Biochemist: The target is a DUF433 domain-containing protein from a Chloroflexota bacterium, and the surface in question is one face of a helix near its C-terminal end, plus a loop from much earlier in the chain. An 83-residue minibinder covers it with two helices and the loop joining them.
Target sequence: MATSKTKLHDERLIAEHVEPKDFRAGGRADARTSGGVPIWALIGHLRVVEGGVDEVASAYDLPREEVEAALAYYRRNKAYIDARLLLNSD
Starting binder: METKEKLIEILLEFLTKMVQVAKIVVEDDNEEPYDEEDIEEFVDLFQDSVDKKYGLTPEEEKIIRKMLELAFKFIYKILKALQ

Predicted complex (target, then binder):
Amino acid sequence: MATSKTKLHDERLIAEHVEPKDFRAGGRADARTSGGVPIWALIGHLRVVEGGVDEVASAYDLPREEVEAALAYYRRNKAYIDARLLLNSD
Amino acid sequence: METKEKLIEILLEFLTKMVQVAKIVVEDDNEEPYDEEDIEEFVDLFQDSVDKKYGLTPEEEKIIRKMLELAFKFIYKILKALQ
Repeated sequence: MATSKTKLHDERLIAEHVEPKDFRAGGRADARTSGGVPIWALIGHLRVVEGGVDEVASAYDLPREEVEAALAYYRRNKAYIDARLLLNSD
Repeated sequence: METKEKLIEILLEFLTKMVQVAKIVVEDDNEEPYDEEDIEEFVDLFQDSVDKKYGLTPEEEKIIRKMLELAFKFIYKILKALQ
């Protein structure tokens, strides 16, 4: 269960690293980091590597914080990201 | 003669994934329930997947959108009721 400190940290990471900054027009499943990588792609990659955040950051040539932001976004938008991954798995 | 059969076959192809997605949504929908606009956003994902896989006319897209919407919402409501 996330604490208040964890929620605030997640909100900060998302605000700094995730685009777009609001989803009034939808598109939650297709959010990207500021480096341009779809969050669903980062999450999918994290599921299959043993080296975690550092391995994914290296593979995509991204700052570690962008991968951590993808995880923060995923915690708040799990259903949308999981749905996109499931639809893309074919 | 084939348009309706084509669209029904497309719908059938996506039914299993609709059930899987609806399960994900219902499990996530415990503390902050999804409203109707949020549910439509999941239907958008199915439409996007269909559009990427099939060359549909604008008329076919309109029909398949309605079919996807009705099917997903129906599945979602059933799973919600069983929760």
What does that surface offer?

Structural biologist: The target's helix presents A79, Y80, A83, L86 and L87, with D82 and R84 among them. Its loop adds G26, G27, R28 and A29. So there is a greasy strip with charges around it. On the binder, helix 1 lays F14, K17, Q20, V21 and I24 along the strip, while helix 2 brings D38, E41, F42, L45, F46 and D48. Every structure and every outcome we discuss is calculated from modelled interfaces, and none has been tested at the bench.

Biochemist: The first design carries I24→T/F42→Q. I24 packs against the target's A79 and D82, and F42 against A79, Y80 and A83. What happens?

Structural biologist: It is predicted to destabilize the complex strongly, so the starting binder remains the baseline. The model places neither new side chain reliably, so there are no contacts to interpret. A likely reason is that both mutations put polar groups where greasy ones had met the strip.

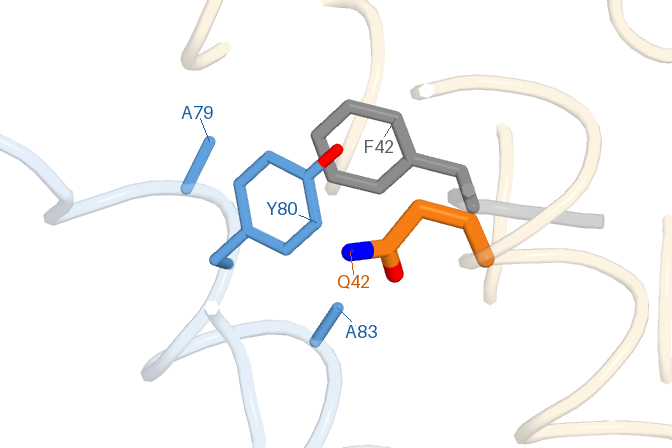
Binder mutation F42→Q, with the old side chain in gray, the new one in orange and target residues A79, Y80 and A83 in blue. In every panel, a dashed line is a polar contact in that particular model; the text goes by what most predictions agree on, which may be fewer bonds.

Biochemist: Next, K17→V/V21→N. K17 bonds to the backbone of L86, packs on L87 and pairs with the acidic D90; V21 sits on A83. Does swapping polar for greasy, and greasy for polar, matter?

Structural biologist: Binding is predicted to be severely impaired, and the baseline stands. Again the new side chains have no dependable placement. Valine has no charge to offer D90, and asparagine is a poorer match for A83, but the design can't say which change costs more.

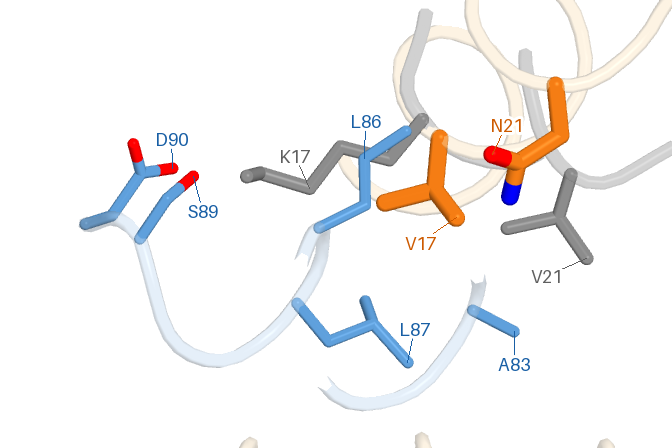
K17→V/V21→N, the variant laid onto the earlier design's pose, with target residues A83, L86, L87, S89 and D90.

Biochemist: Then V25→F/F46→W, which enlarges two side chains. V25 only grazes A79, and F46 packs on L87.

Structural biologist: This one scores far below the baseline, which is kept. Yet F25 now packs on A79, Y80 and A83, and W46 stays on L87. K17 loses its packing on L87. The contacts don't account for so large a drop; crowding from the added bulk is only a possibility.

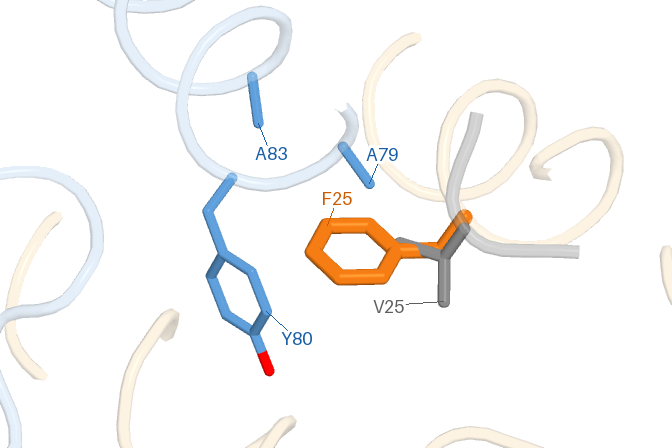
V25→F on the binder, near target residues A79, Y80 and A83.

Biochemist: What about I24→M/L45→Y? I24 touches A79 and D82, while L45 packs on A29 in the target's loop.

Structural biologist: The modelled interface deteriorates badly, and the baseline is unchanged. M24 packs on D82 and L86 but gives up A79. Y45 packs on R84 and leaves A29. Losing both alanine contacts may contribute, though the two mutations can't be separated here.

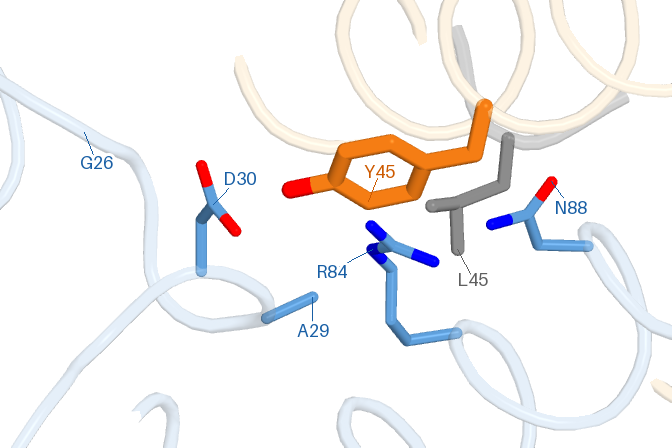
L45→Y, the old binder laid onto the new pose, with target residues G26, A29, D30, R84 and N88.

Biochemist: Now E41→P/L45→S. E41 looks busy: it pairs with R28, bonds to that residue's backbone, and packs on G26, R28 and Y80. L45 is on A29.

Structural biologist: The design is predicted to diminish binding, so it isn't carried forward. The binder shifts on the target. P41 packs on G26, G27, A29 and D30, and S45 hydrogen-bonds to R84 and packs on L87. Proline can't replace the negative charge facing R28, which is a plausible part of the loss.

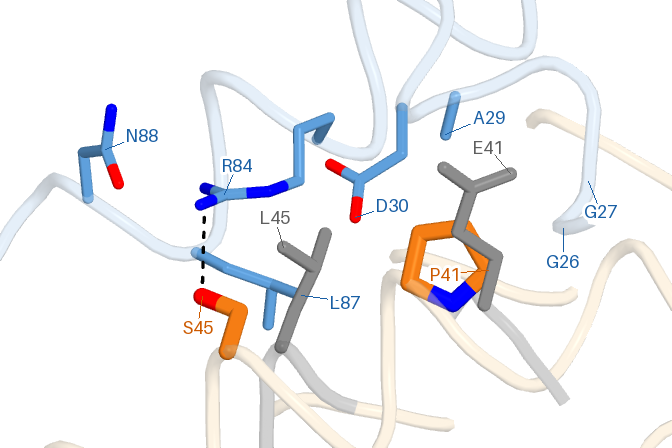
E41→P/L45→S, the old binder laid onto the new pose, with target residues G26, G27, A29, D30, R84, L87 and N88.

Biochemist: The next design is F14→Y/L45→F. F14 packs on L87 and L45 on A29, so both positions stay largely hydrophobic.

Structural biologist: Even so, it scores below the baseline, which remains in place. F45 reaches A29, Y80, A83 and L87, a wider set than leucine had, while Y14 makes only slight contact with L87. More contact at 45 evidently doesn't guarantee a better prediction, and the contacts leave the cause open.

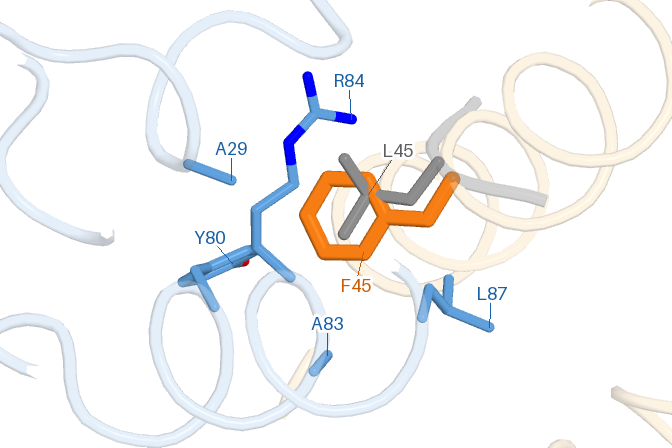
L45→F, shown with target residues A29, Y80, A83, R84 and L87.

Biochemist: Consider Q20→K/D38→F. Q20 packs on L86. D38 pairs with R28, and its backbone hydrogen-bonds to Y80.

Structural biologist: The complex is predicted to be greatly destabilized; the baseline holds. K20 keeps L86, and F38 packs on A79, Y80 and A83 with the backbone bond intact. But the pose moves, and E41 loses its salt bridge to R28, while the neighbouring E37 gains one. Trading an acid for an aromatic ring beside R28 probably hurts.

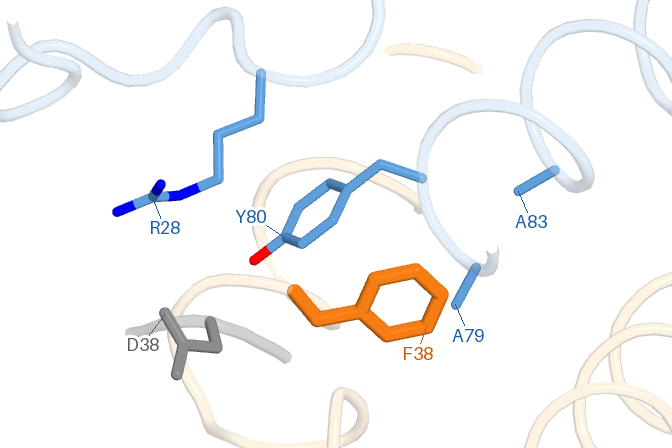
D38→F on the binder, with target residues R28, A79, Y80 and A83.

Biochemist: And Y34→N/F42→H? Y34, in the binder's loop, packs on Y80; F42 covers A79, Y80 and A83.

Structural biologist: Binding is predicted to be impaired, and the baseline is retained. N34 has no lasting contact. H42 bonds to the backbone of A79 and packs on Y80 but leaves A83, and D38 loses its salt bridge with R28. The likeliest reading is that one new hydrogen bond doesn't repay the lost aromatic packing.

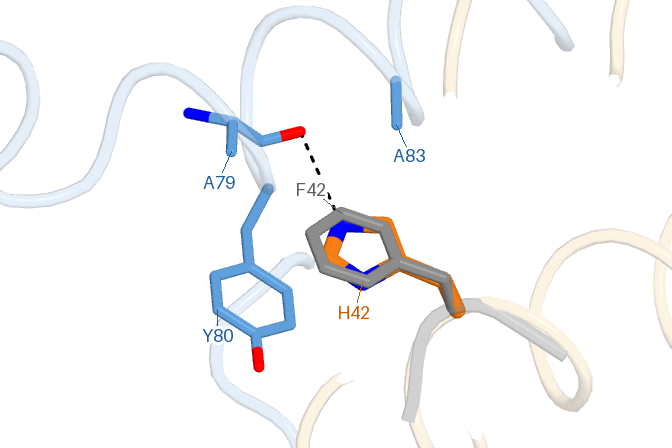
F42→H, near target residues A79, Y80 and A83.

Biochemist: F14→Y comes back, this time with D38→E. F14 packs on L87, and D38 has its salt bridge to R28 and backbone bond to Y80.

Structural biologist: This design is predicted to improve binding, and it becomes the new baseline. Y14 keeps its packing on L87. E38, oddly, only brushes R28 and Y80 in this model, so the contacts don't explain the gain. Glutamate does preserve the negative charge near R28, but credit can't be divided between the two mutations.

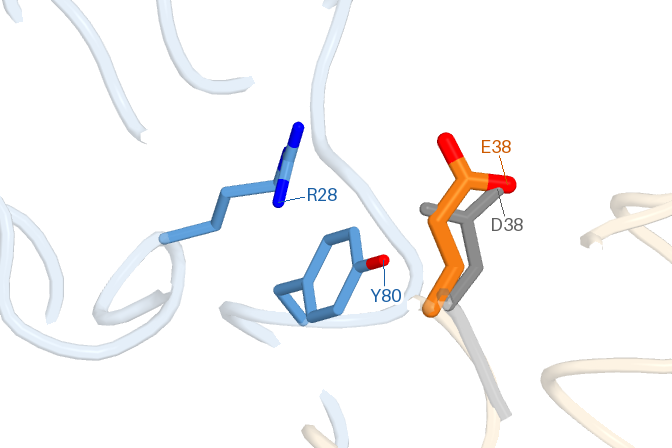
D38→E, shown with target residues R28 and Y80.

Biochemist: With Y14 and E38 in place, try L45→I/F46→A. L45 now packs on A29, A83, R84 and L87, and F46 on L87.

Structural biologist: The prediction is essentially level, so the baseline isn't replaced. I45 keeps all four contacts, and A46 still touches L87. S49 also bonds to the backbone of L87 and packs on it, which may offset the smaller side chain at 46.

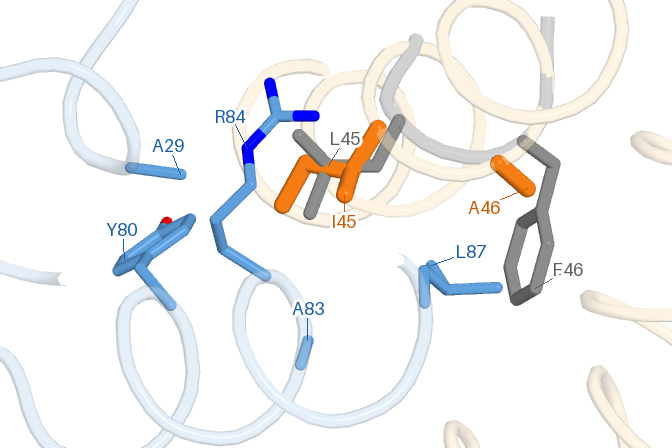
L45→I/F46→A, with target residues A29, Y80, A83, R84 and L87.

Biochemist: What of E41→K/D48→P? E41 pairs with R28 and bonds to the backbone of G27 and R28, besides packing on G26, R28 and Y80. D48 pairs with R84.

Structural biologist: The modelled interface deteriorates sharply; the baseline stays. K41 has little more than a glancing contact with Y80, and P48 has no steady one. The simplest inference is charge: two acids facing arginines are gone, and lysine would repel R28. E38 does now pair with R28, without rescuing the design.

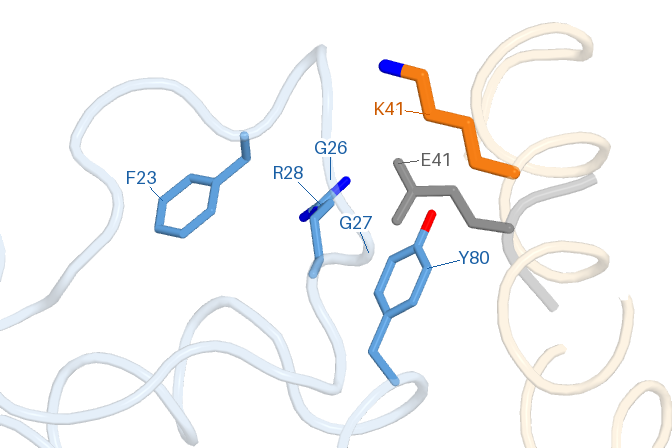
E41→K, near target residues F23, G26, G27, R28 and Y80.

Biochemist: Then E41→Y/L45→W, two large aromatics in place of that glutamate and of the leucine on A29, A83, R84 and L87.

Structural biologist: It scores far below the baseline, which we keep. Neither new side chain can be placed with confidence. Tyrosine lacks the charge that served R28, and tryptophan may be too bulky for the site leucine filled, but that is inference without contacts behind it.

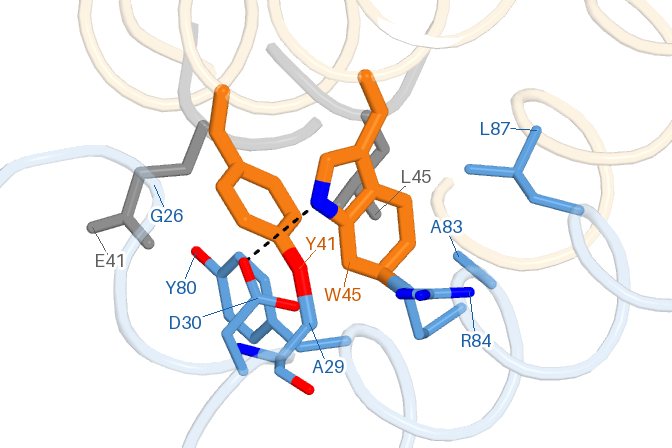
E41→Y/L45→W, with target residues G26, A29, D30, Y80, A83, R84 and L87.

Biochemist: K17→W/E41→N makes a gentler change at 41. K17 bonds to the backbone of L86 and packs on L86 and L87; E41 has the same contacts as before.

Structural biologist: Binding is still predicted to fall steeply, and the baseline survives. W17 packs on L87 and D90, N41 keeps only G26, and Y14 comes off L87. Asparagine is polar but uncharged, so the salt bridge with R28 is lost, a probable contributor.

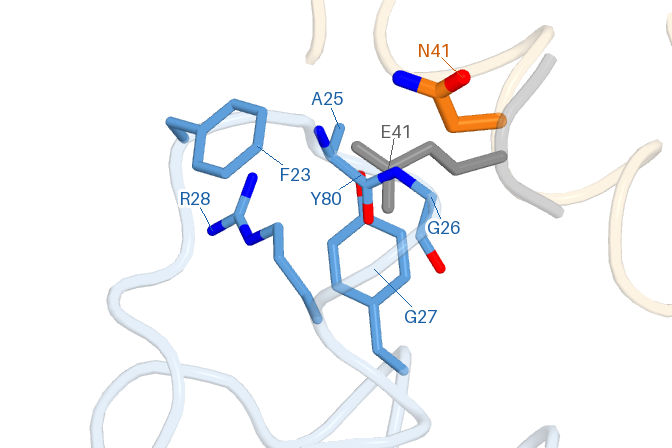
E41→N on the binder, with target residues F23, A25, G26, G27, R28 and Y80.

Biochemist: How about K17→P/V25→F? K17 holds L86 and L87, and V25 has no steady contact in this baseline.

Structural biologist: A large destabilization is predicted, so nothing carries over. P17 scarcely meets L86 or L87, while F25 packs on A79. Y14 loses L87 and Y34 loses Y80. Proline tends to disrupt helices, and position 17 lies within one, which could explain the spread of losses.

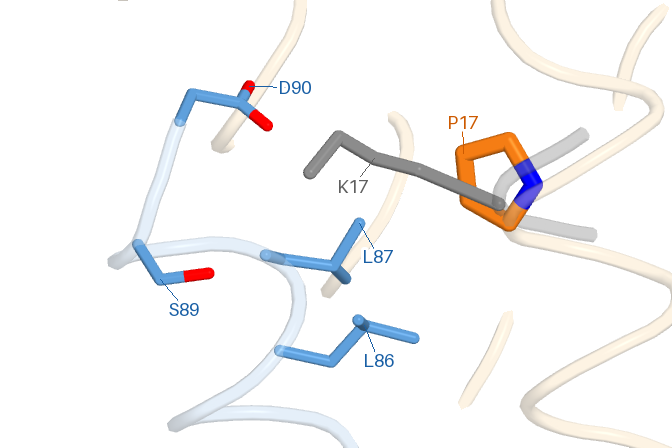
K17→P, shown with target residues L86, L87, S89 and D90.

Biochemist: Q20→Y/L45→E puts an acid near R84. Q20 packs on L86, and L45 on A29, A83, R84 and L87.

Structural biologist: The design is predicted to diminish binding markedly, leaving the baseline as it was. Y20 remains on L86, and E45 does form a salt bridge with R84. D48, however, loses its own. One charge pair seems to replace another while leucine's greasy packing disappears.

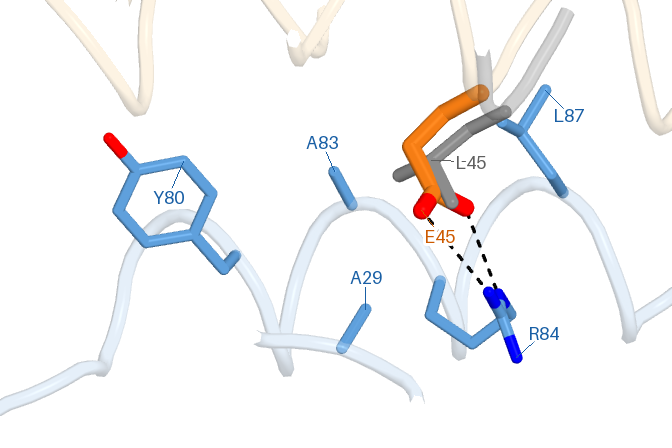
L45→E, with target residues A29, Y80, A83, R84 and L87.

Biochemist: I24→M returns with a new partner, S49→A. I24 packs on A79 and D82, and S49 just grazes L87.

Structural biologist: It is predicted to stabilize the complex, and it is the new baseline. M24 packs on A79, D82, A83 and L86, and A49 makes the same faint contact with L87 that serine did. E38 now pairs with R28. Methionine's longer greasy side chain plausibly helps by covering more of the strip, though S49→A was never tried alone.

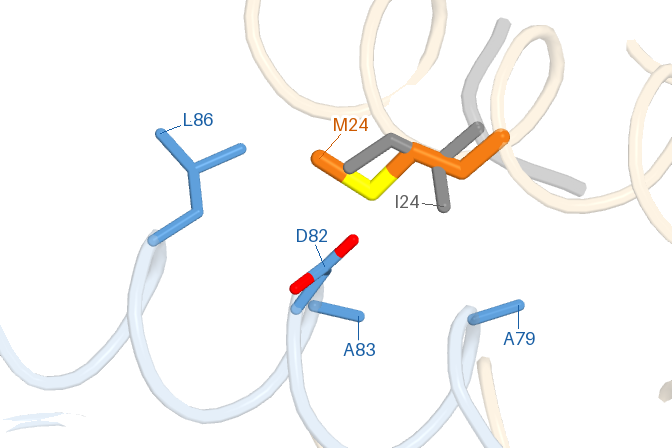
I24→M, near target residues A79, D82, A83 and L86.

Biochemist: On that baseline, Q20→Y/V21→F. Q20 packs on L86 and V21 on A83.

Structural biologist: Binding is predicted to suffer heavily, and the baseline is untouched. F21 packs on A79 and A83, and D28 gains a salt bridge with K78. But Y20 has no steady contact, and M24 loses D82 and A83. The larger ring at 21 may be displacing its neighbours.

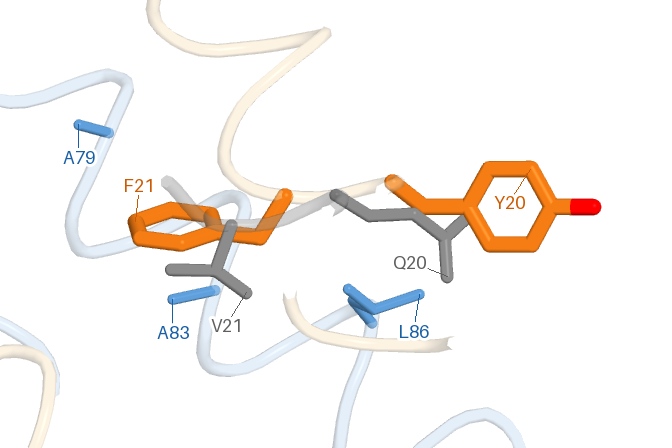
V21→F/Q20→Y, with target residues A79, A83 and L86.

Biochemist: And M18→L/L45→I? M18 makes no steady contact with the target; L45 packs on A29, A83 and R84.

Structural biologist: No real change is predicted, so the baseline keeps its place. L18 is equally detached, and I45 holds the same three residues and adds L87. Both swaps exchange one greasy side chain for another, which fits the flat result.

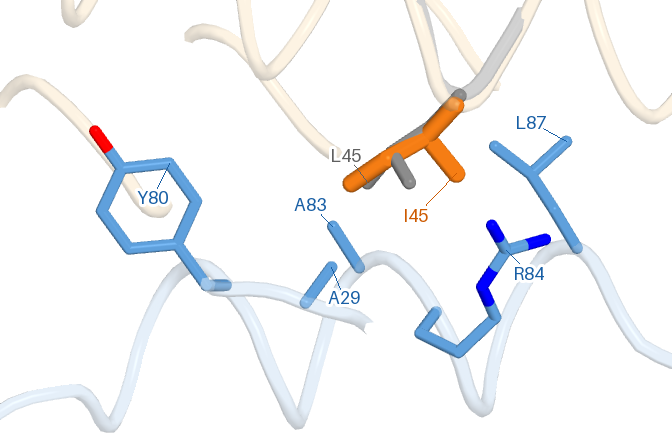
L45→I, shown with target residues A29, Y80, A83, R84 and L87.

Biochemist: So which design finishes on top?

Structural biologist: The one with F14→Y, I24→M, D38→E and S49→A together, predicted to bind better than the starting binder.
Final binder: METKEKLIEILLEYLTKMVQVAKMVVEDDNEEPYDEEEIEEFVDLFQDAVDKKYGLTPEEEKIIRKMLELAFKFIYKILKALQ

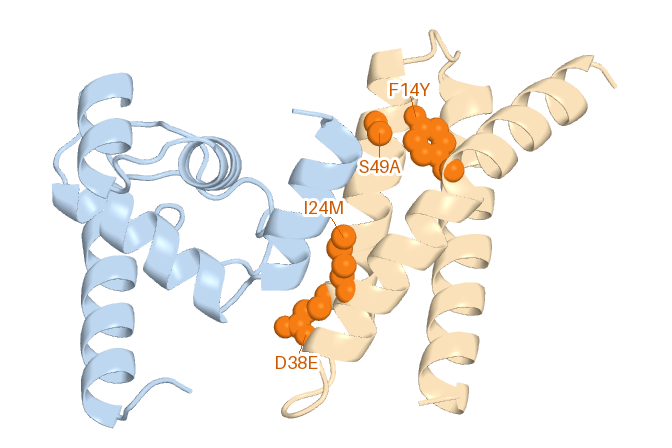
The whole final complex, target in pale blue and binder in pale orange, with the side chains that differ from the start as orange spheres.

Biochemist: What does this target want from a binder, then?

Structural biologist: The predictions favor a greasy centre with acids at its edge. At 42, keep phenylalanine over A79, Y80 and A83; both polar replacements sit in losing designs. At 45, leucine or isoleucine serves, whereas polar, acidic and larger aromatic side chains all appear in designs that score below. At 24, methionine looks good beside S49→A but not beside L45→Y, so its value depends on company or remains unproven.

Biochemist: And the charges?

Structural biologist: Keep glutamate at 41 for R28 and its loop: proline, lysine, tyrosine and asparagine all come with losses. An acid at 38 suits the same arginine, and D48 suits R84. On helix 1, keep K17 near L86, a small greasy V21 on A83, and Q20 on L86. Avoid filling 21 or 25 with phenylalanine, since new contacts there never come with a better prediction. Most of these mutations were tested in pairs, so treat each position's lesson as a strong hint rather than proof.